# Reading a minibinder's interface with a SnoaL-like protein

Our target is a SnoaL-like domain-containing protein: MAFDPVEEIKRFHGAINALDFDMIEDYFADDATYVSNGVGSLSGRAEIMVAFRKYFDDYPDQTAINTLVEKVSPHAGRAVWSVRATHSKTGKPLVREGEETITFNEDGRVTHVEVTDYREF

Our starting design is a 93-residue minibinder: SVRRRYREAQAAYRRDTRIYDAVEATDDLEELRRLAEEFFAGLEGPLPPYLRLHDLVEEALAAGDAEEARNPLRKAVYHGRRLAEDELAELEQ

Computed backbone of the complex, before any changes:
């Protein structure tokens, strides 16, 4: 079957929503990059996983909902999402809206994620 | 009090690991309900994310949706285990 970036993004985000760190780590290529306005850039699977574990220690209840997932090219897609979470130490609610583009290699592993946060409440 | 804190963190880590493994292993709604009750009852005065996760678990259980209940329960138990793990590491330094 041909590679379907829309279905793979849904699976990738599903693993994140479940905090299935083994599956999340398996999705990233060794040399993957992760870019966002808030965090800057992370280079390599190990660095990305450290950042993910730290973030979810602060927001263990984060729930993300995709409002759009669309194909951009045969191996890339775009997701628009909203996030709700609660800070584990302060109890302050977090609501974020944004989008990301996810690029996959020929093996179906994530090589690039570029995140744009639209707004945070 | 260091020795007592260490024993308490070890017990919490072992309990949460057992509950985590059981949550991952079952498709049974009533087992998930029992595991949720065990975990959340032990969190007297919990942090706000646990309150929200508990609500999500209860909503899913009421709807009869095991998969929807597993997700927030897994998150809560995973986080509890991480807190116990961090406590142990801190006390061992």

The site on the target runs from a nonpolar patch at Ala18, Leu19 and Phe21, past Arg53 and the acidic Asp57 and Asp61, to the strand around Thr86. The binder faces it with its third and fourth helices.

Every structure and effect on binding here is a computed estimate, and none has been measured. Each variant is compared with its parent, the best design up to that point.

## Glycine in place of Pro49

Carrying glycine in place of Pro49, the design is probably a weaker binder than the parent. The proline ring, in helix 3, rests against the target's Pro60, Asp61, Thr86, His87 and Ser88. Glycine only grazes three of these, and likely loosens the backbone too.

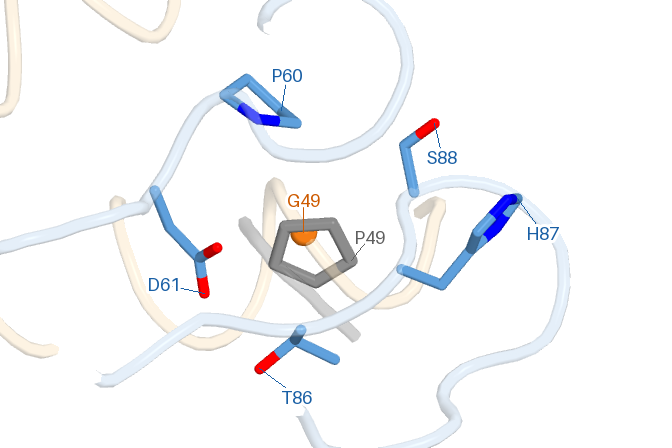
Glycine in place of Pro49 by target Pro60, Asp61 and Thr86, with the old side chain gray, the new residue orange and the target blue. The close-ups each come from a single predicted structure, whose polar contacts are dashed; a bond that most other predictions lack is treated as absent in the text.

## Isoleucine in place of Asn71

Assuming the binder acquires isoleucine in place of Asn71, we expect a more stable complex. Both residues lie against target Ala18 from helix 4, but a hydrocarbon plausibly suits that methyl group better. The binder's Arg74 also gains a hydrogen bond to Ala18's backbone. This becomes the parent.

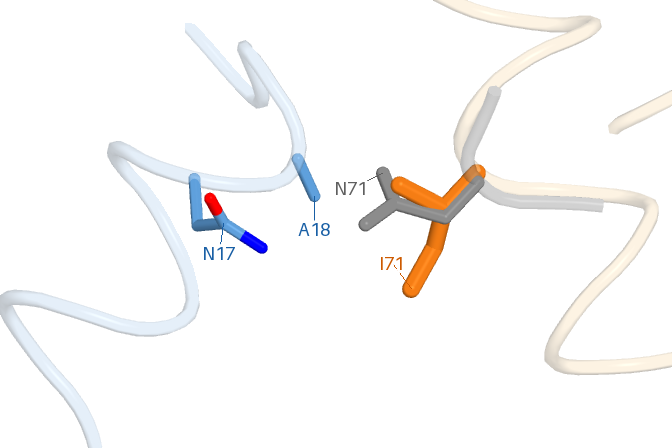
Isoleucine in place of Asn71, near target Asn17 and Ala18.

## Valine in place of Arg52, lysine in place of Arg74

With valine at 52 and lysine at 74, predicted binding is weaker. Arg52, in helix 3, forms a salt bridge with target Asp61 and hydrogen bonds to its backbone and to Thr63; valine merely touches Asp61. Lys74 lets go of target Ala18. Either loss could be responsible.

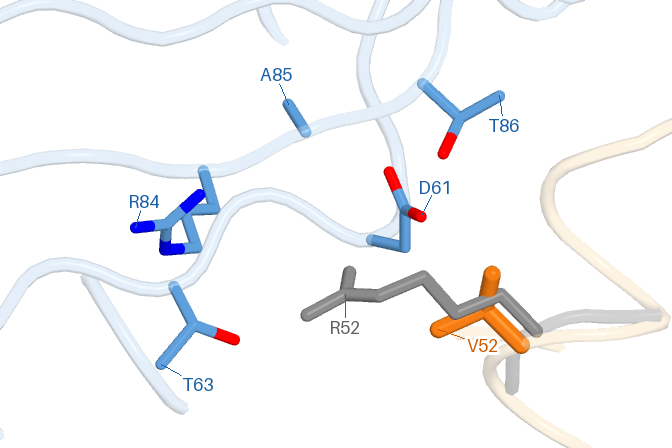
Valine in place of Arg52, near target Asp61, Thr63 and Arg84.

## Leucine in place of Pro49, asparagine in place of His79

Carrying leucine at 49 and asparagine at 79, the design is probably a far weaker binder. Leucine keeps the proline's partners except target His87, while asparagine, in helix 4, keeps target Pro60 but loses Asp57. The binder's Arg52 also loses its bond to Thr63, suggesting a disturbed fit that we cannot assign to one replacement.

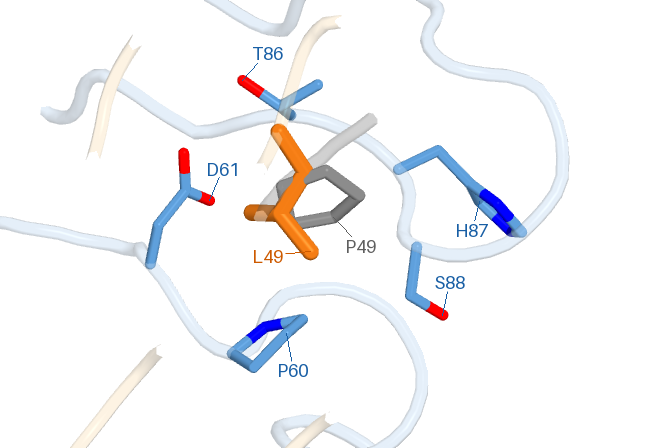
Leucine in place of Pro49, near target Pro60, Thr86 and His87.

## Aspartate in place of Arg52

Give the binder aspartate in place of Arg52, and the modelled complex is much less stable, with no reliable docking position. A negative charge would now face target Asp61, presumably turning attraction into repulsion.

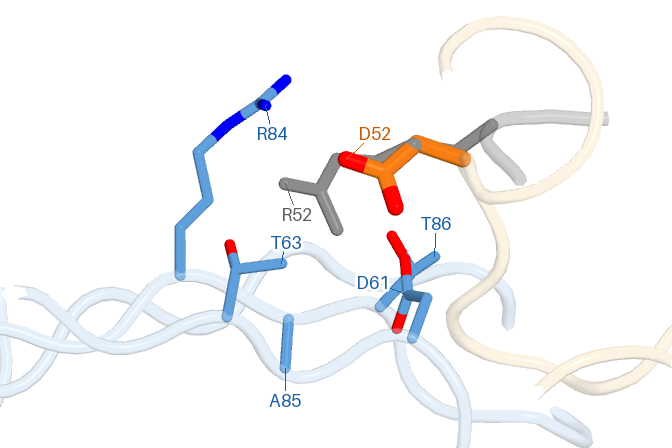
Aspartate in place of Arg52, overlaid on the parent's pose near target Asp61 and Arg84.

## Threonine in place of Arg52

With threonine at 52, predicted binding is weaker than the parent's. It touches target Asp61 but makes none of arginine's polar bonds. A short, uncharged side chain seems inadequate here, even with a hydroxyl.

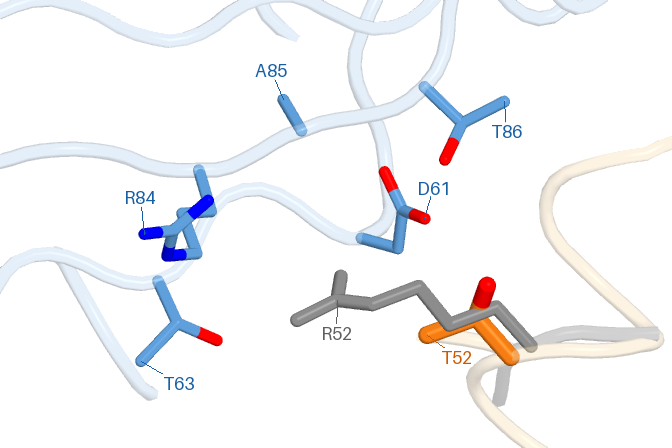
Threonine in place of Arg52, near target Asp61 and Thr63.

## Methionine in place of Leu47, tryptophan in place of Arg82

Carrying methionine at 47 and tryptophan at 82, the design probably binds far more weakly, and its placement is uncertain. Leu47, in a loop, only brushes target Ser88, whereas Arg82, in helix 4, forms a salt bridge with target Asp57. Losing that charge pair is the likelier cause, though this variant cannot separate the two.

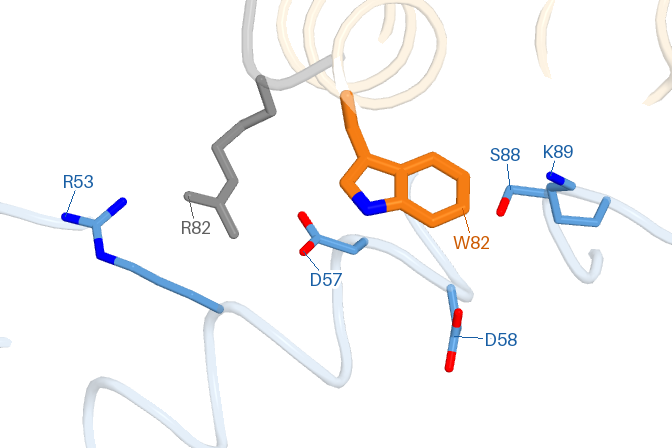
Tryptophan in place of Arg82, near target Arg53, Asp57 and Asp58.

## Tyrosine in place of Arg74

Assuming tyrosine takes the place of Arg74, the predicted complex is much less stable. Arginine lies along target Ala18 and bonds to its backbone. The stiffer ring apparently cannot follow that path, and only skims Ala18 and Leu19.

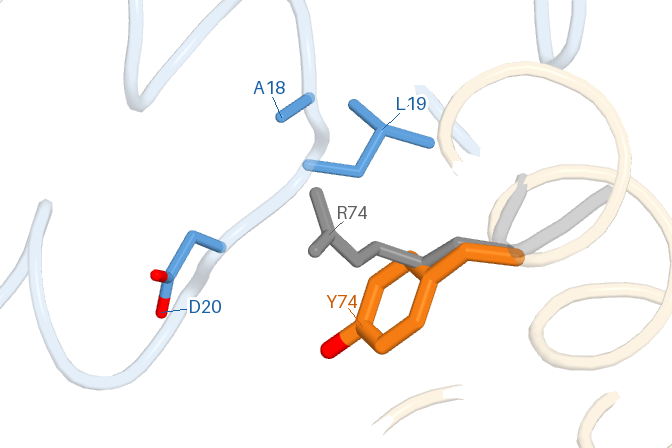
Tyrosine in place of Arg74, near target Ala18, Leu19 and Asp20.

## Histidine in place of Arg52, alanine in place of His79

With histidine at 52 and alanine at 79, computed binding is far weaker. Histidine scarcely reaches target Asp61, and the salt bridge and hydrogen bonds disappear. Alanine retains target Pro60 but not Asp57. Both losses may contribute.

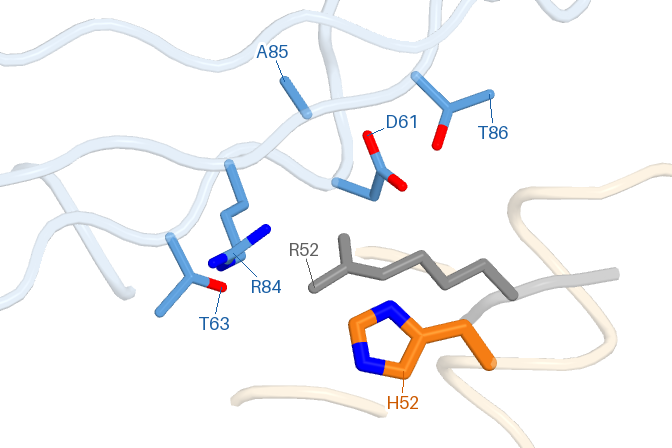
Histidine in place of Arg52, near target Asp61 and Thr63.

## Lysine in place of Tyr78

Carrying lysine in place of Tyr78, the design is probably a weaker binder. The tyrosine, in helix 4, leans on target Phe21 and hydrogen bonds to Arg53. Lysine trades both for a bond to the backbone of target Leu19, apparently a poor exchange.

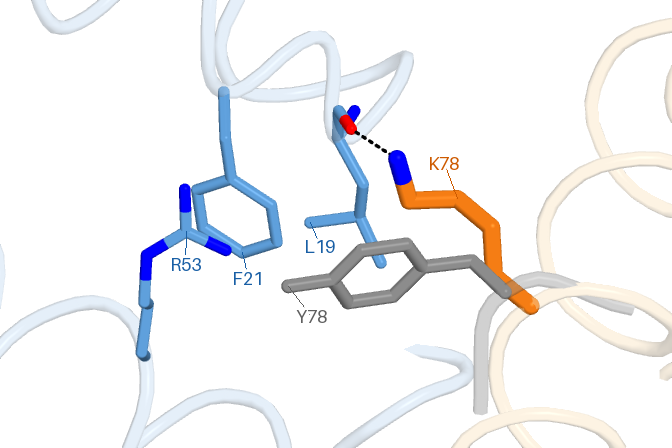
Lysine in place of Tyr78, near target Leu19, Phe21 and Arg53.

## Threonine in place of Leu47, alanine in place of Pro48

Should the binder acquire threonine at 47 and alanine at 48, we expect a more stable complex. Threonine brushes target Ser88 as leucine did, and alanine, in helix 3, touches target Gly91 more lightly than proline did. These contacts do not explain the gain, and neither replacement can claim it alone. Both enter the parent.

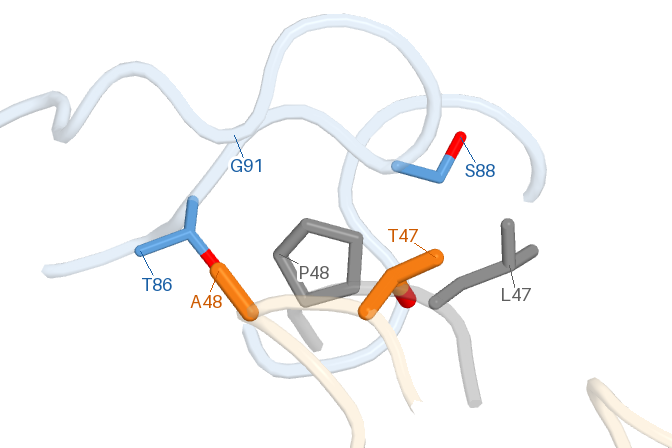
Threonine in place of Leu47 and alanine in place of Pro48, near target Thr86, Ser88 and Gly91.

## Lysine in place of Arg52, glutamine in place of Lys75

With lysine at 52 and glutamine at 75, predicted binding is far weaker, and no dependable pose emerges. In the parent, Lys75 reaches from helix 4 to the backbones of target Asn17 and Gln62. Glutamine is shorter and uncharged, so this variant may undermine that anchor and the one at Asp61 together.

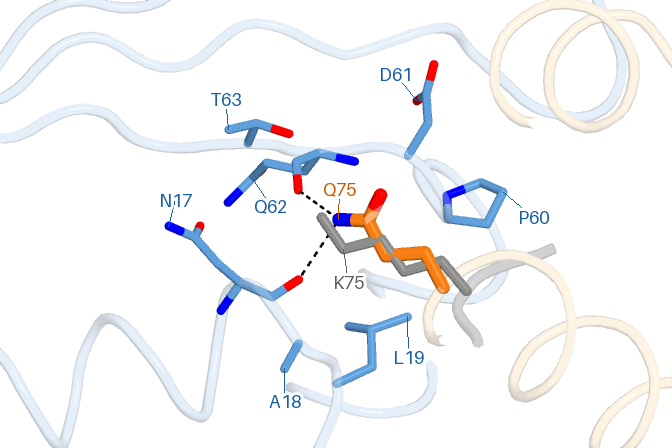
Glutamine in place of Lys75, near target Asn17, Leu19 and Gln62.

## Lysine in place of Tyr78, on the current parent

Carrying lysine at 78, the current parent probably becomes a far weaker binder. Again a backbone bond to target Leu19 replaces the contacts with Phe21 and Arg53. This time the binder's Ile71 and Arg74 also lose their packing against Ala18, which may explain the larger drop.

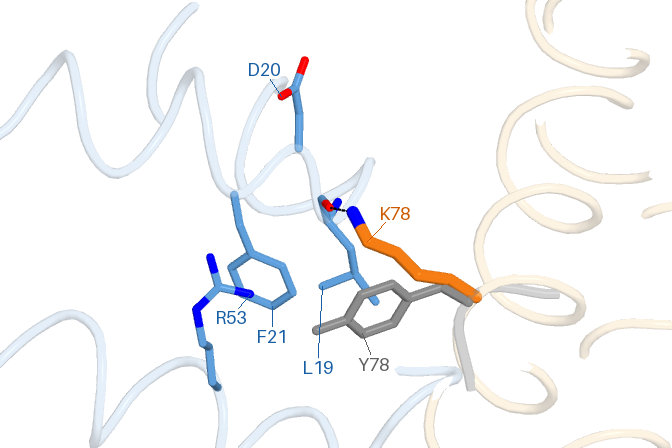
Lysine in place of Tyr78, near target Leu19, Asp20, Phe21 and Arg53.

## Histidine in place of Tyr50

Assuming the binder acquires histidine in place of Tyr50, the modelled complex is much more stable. Neither residue, in helix 3, keeps steady contact with the target. The binder's Tyr78 gains packing against target Leu19 and gives up its bond to Arg53. The benefit may be indirect, through how the helices sit, but the contacts leave this open. This is our new parent.

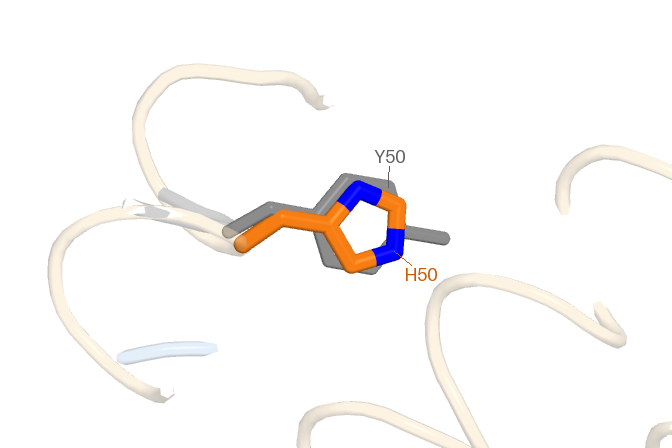
Histidine in place of Tyr50, with no target residue close enough to draw.

## Arginine in place of Lys75

With arginine at 75, predicted binding is weaker. It keeps the bonds to the backbones of target Asn17 and Gln62, and even adds Ile16 and Pro60. But it loses packing against Ala18 and Asp61, and the binder's Ile71 leaves Ala18. The bulkier group may cost more in fit than its extra bonds repay.

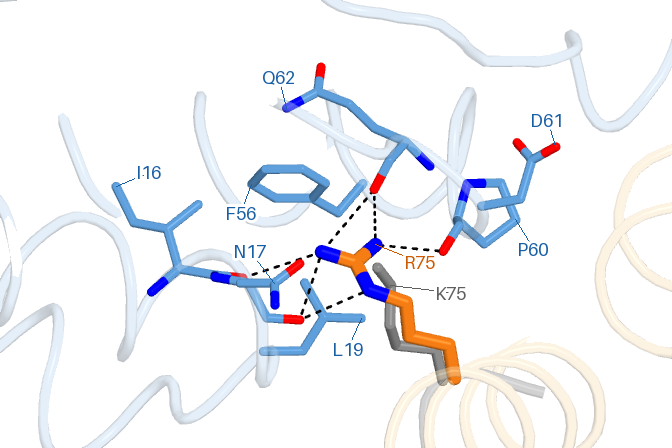
Arginine in place of Lys75, near target Ile16, Asn17, Pro60 and Gln62.

## Lysine in place of Arg52

Carrying lysine at 52 alone, the design is probably a weaker binder. The salt bridge with target Asp61 survives, but the hydrogen bonds to its backbone and to Thr63 go, as does packing against Arg84. Charge seems only part of the job: arginine's forked tip can serve several partners at once.

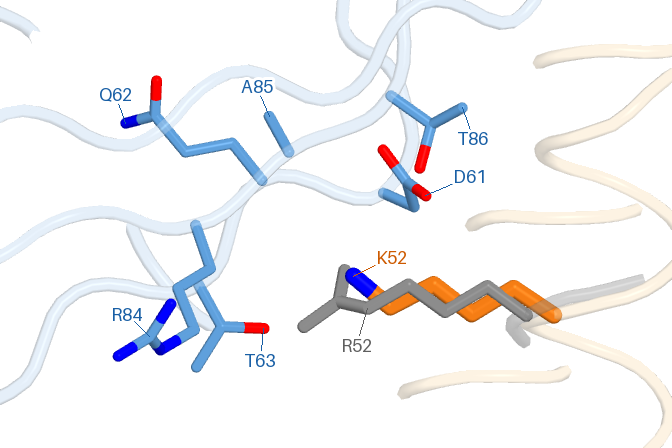
Lysine in place of Arg52, near target Asp61, Thr63 and Arg84.

## Valine in place of Tyr78

Give the binder valine in place of Tyr78, and we expect a much less stable complex. The ring covers target Leu19 and Phe21, while valine makes no lasting contact. Being nonpolar is apparently insufficient without reach.

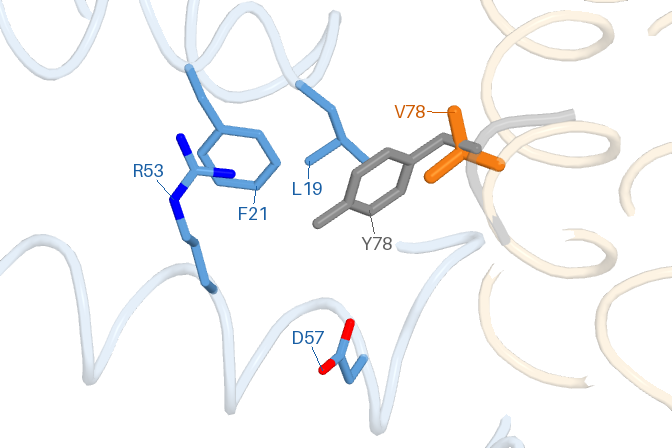
Valine in place of Tyr78, near target Leu19 and Phe21.

## Glutamate in place of Ala22, lysine in place of Tyr78

With glutamate at 22 and lysine at 78, predicted binding is weaker. Position 22, in helix 1, has no steady target contact either way, and lysine only grazes target Leu19 and Phe21. The earlier variants point to the missing ring, though glutamate's share is unknown.

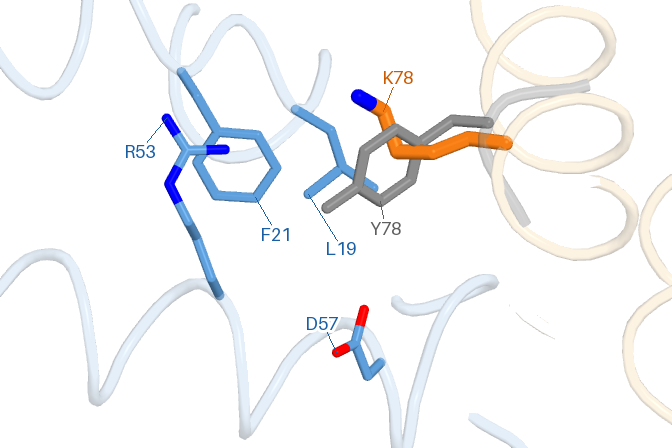
Lysine in place of Tyr78, near target Leu19, Phe21 and Arg53.

## What this target wants

The best design carries Thr47, Ala48, His50 and Ile71, and is predicted to bind far better than the start, with a confidently modelled interface: SVRRRYREAQAAYRRDTRIYDAVEATDDLEELRRLAEEFFAGLEGPTAPHLRLHDLVEEALAAGDAEEARIPLRKAVYHGRRLAEDELAELEQ

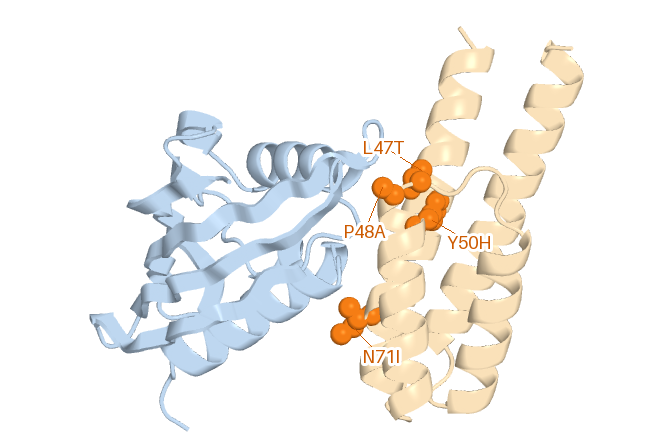
The final complex, with the target pale blue, the binder pale orange and side chains that differ from the start as orange spheres.

The predictions favor arginine at binder position 52 for target Asp61 and Thr63, and lysine at 75 for the backbones of Asn17 and Gln62. Around target Ala18 they favor nonpolar Ile71 and the long, hydrogen-bonding Arg74. They also favor Tyr78's ring over target Leu19 and Phe21, and Pro49's ring between Pro60 and Thr86. His79 and Arg82, near target Pro60 and Asp57, look worth keeping, though they change only alongside other replacements.

The predictions argue against shortening these anchors, placing an acid opposite target Asp61, or treating lysine and arginine as interchangeable. Finally, they favor histidine at 50 and the pair Thr47 and Ala48, which suggests that residues making little contact can matter greatly.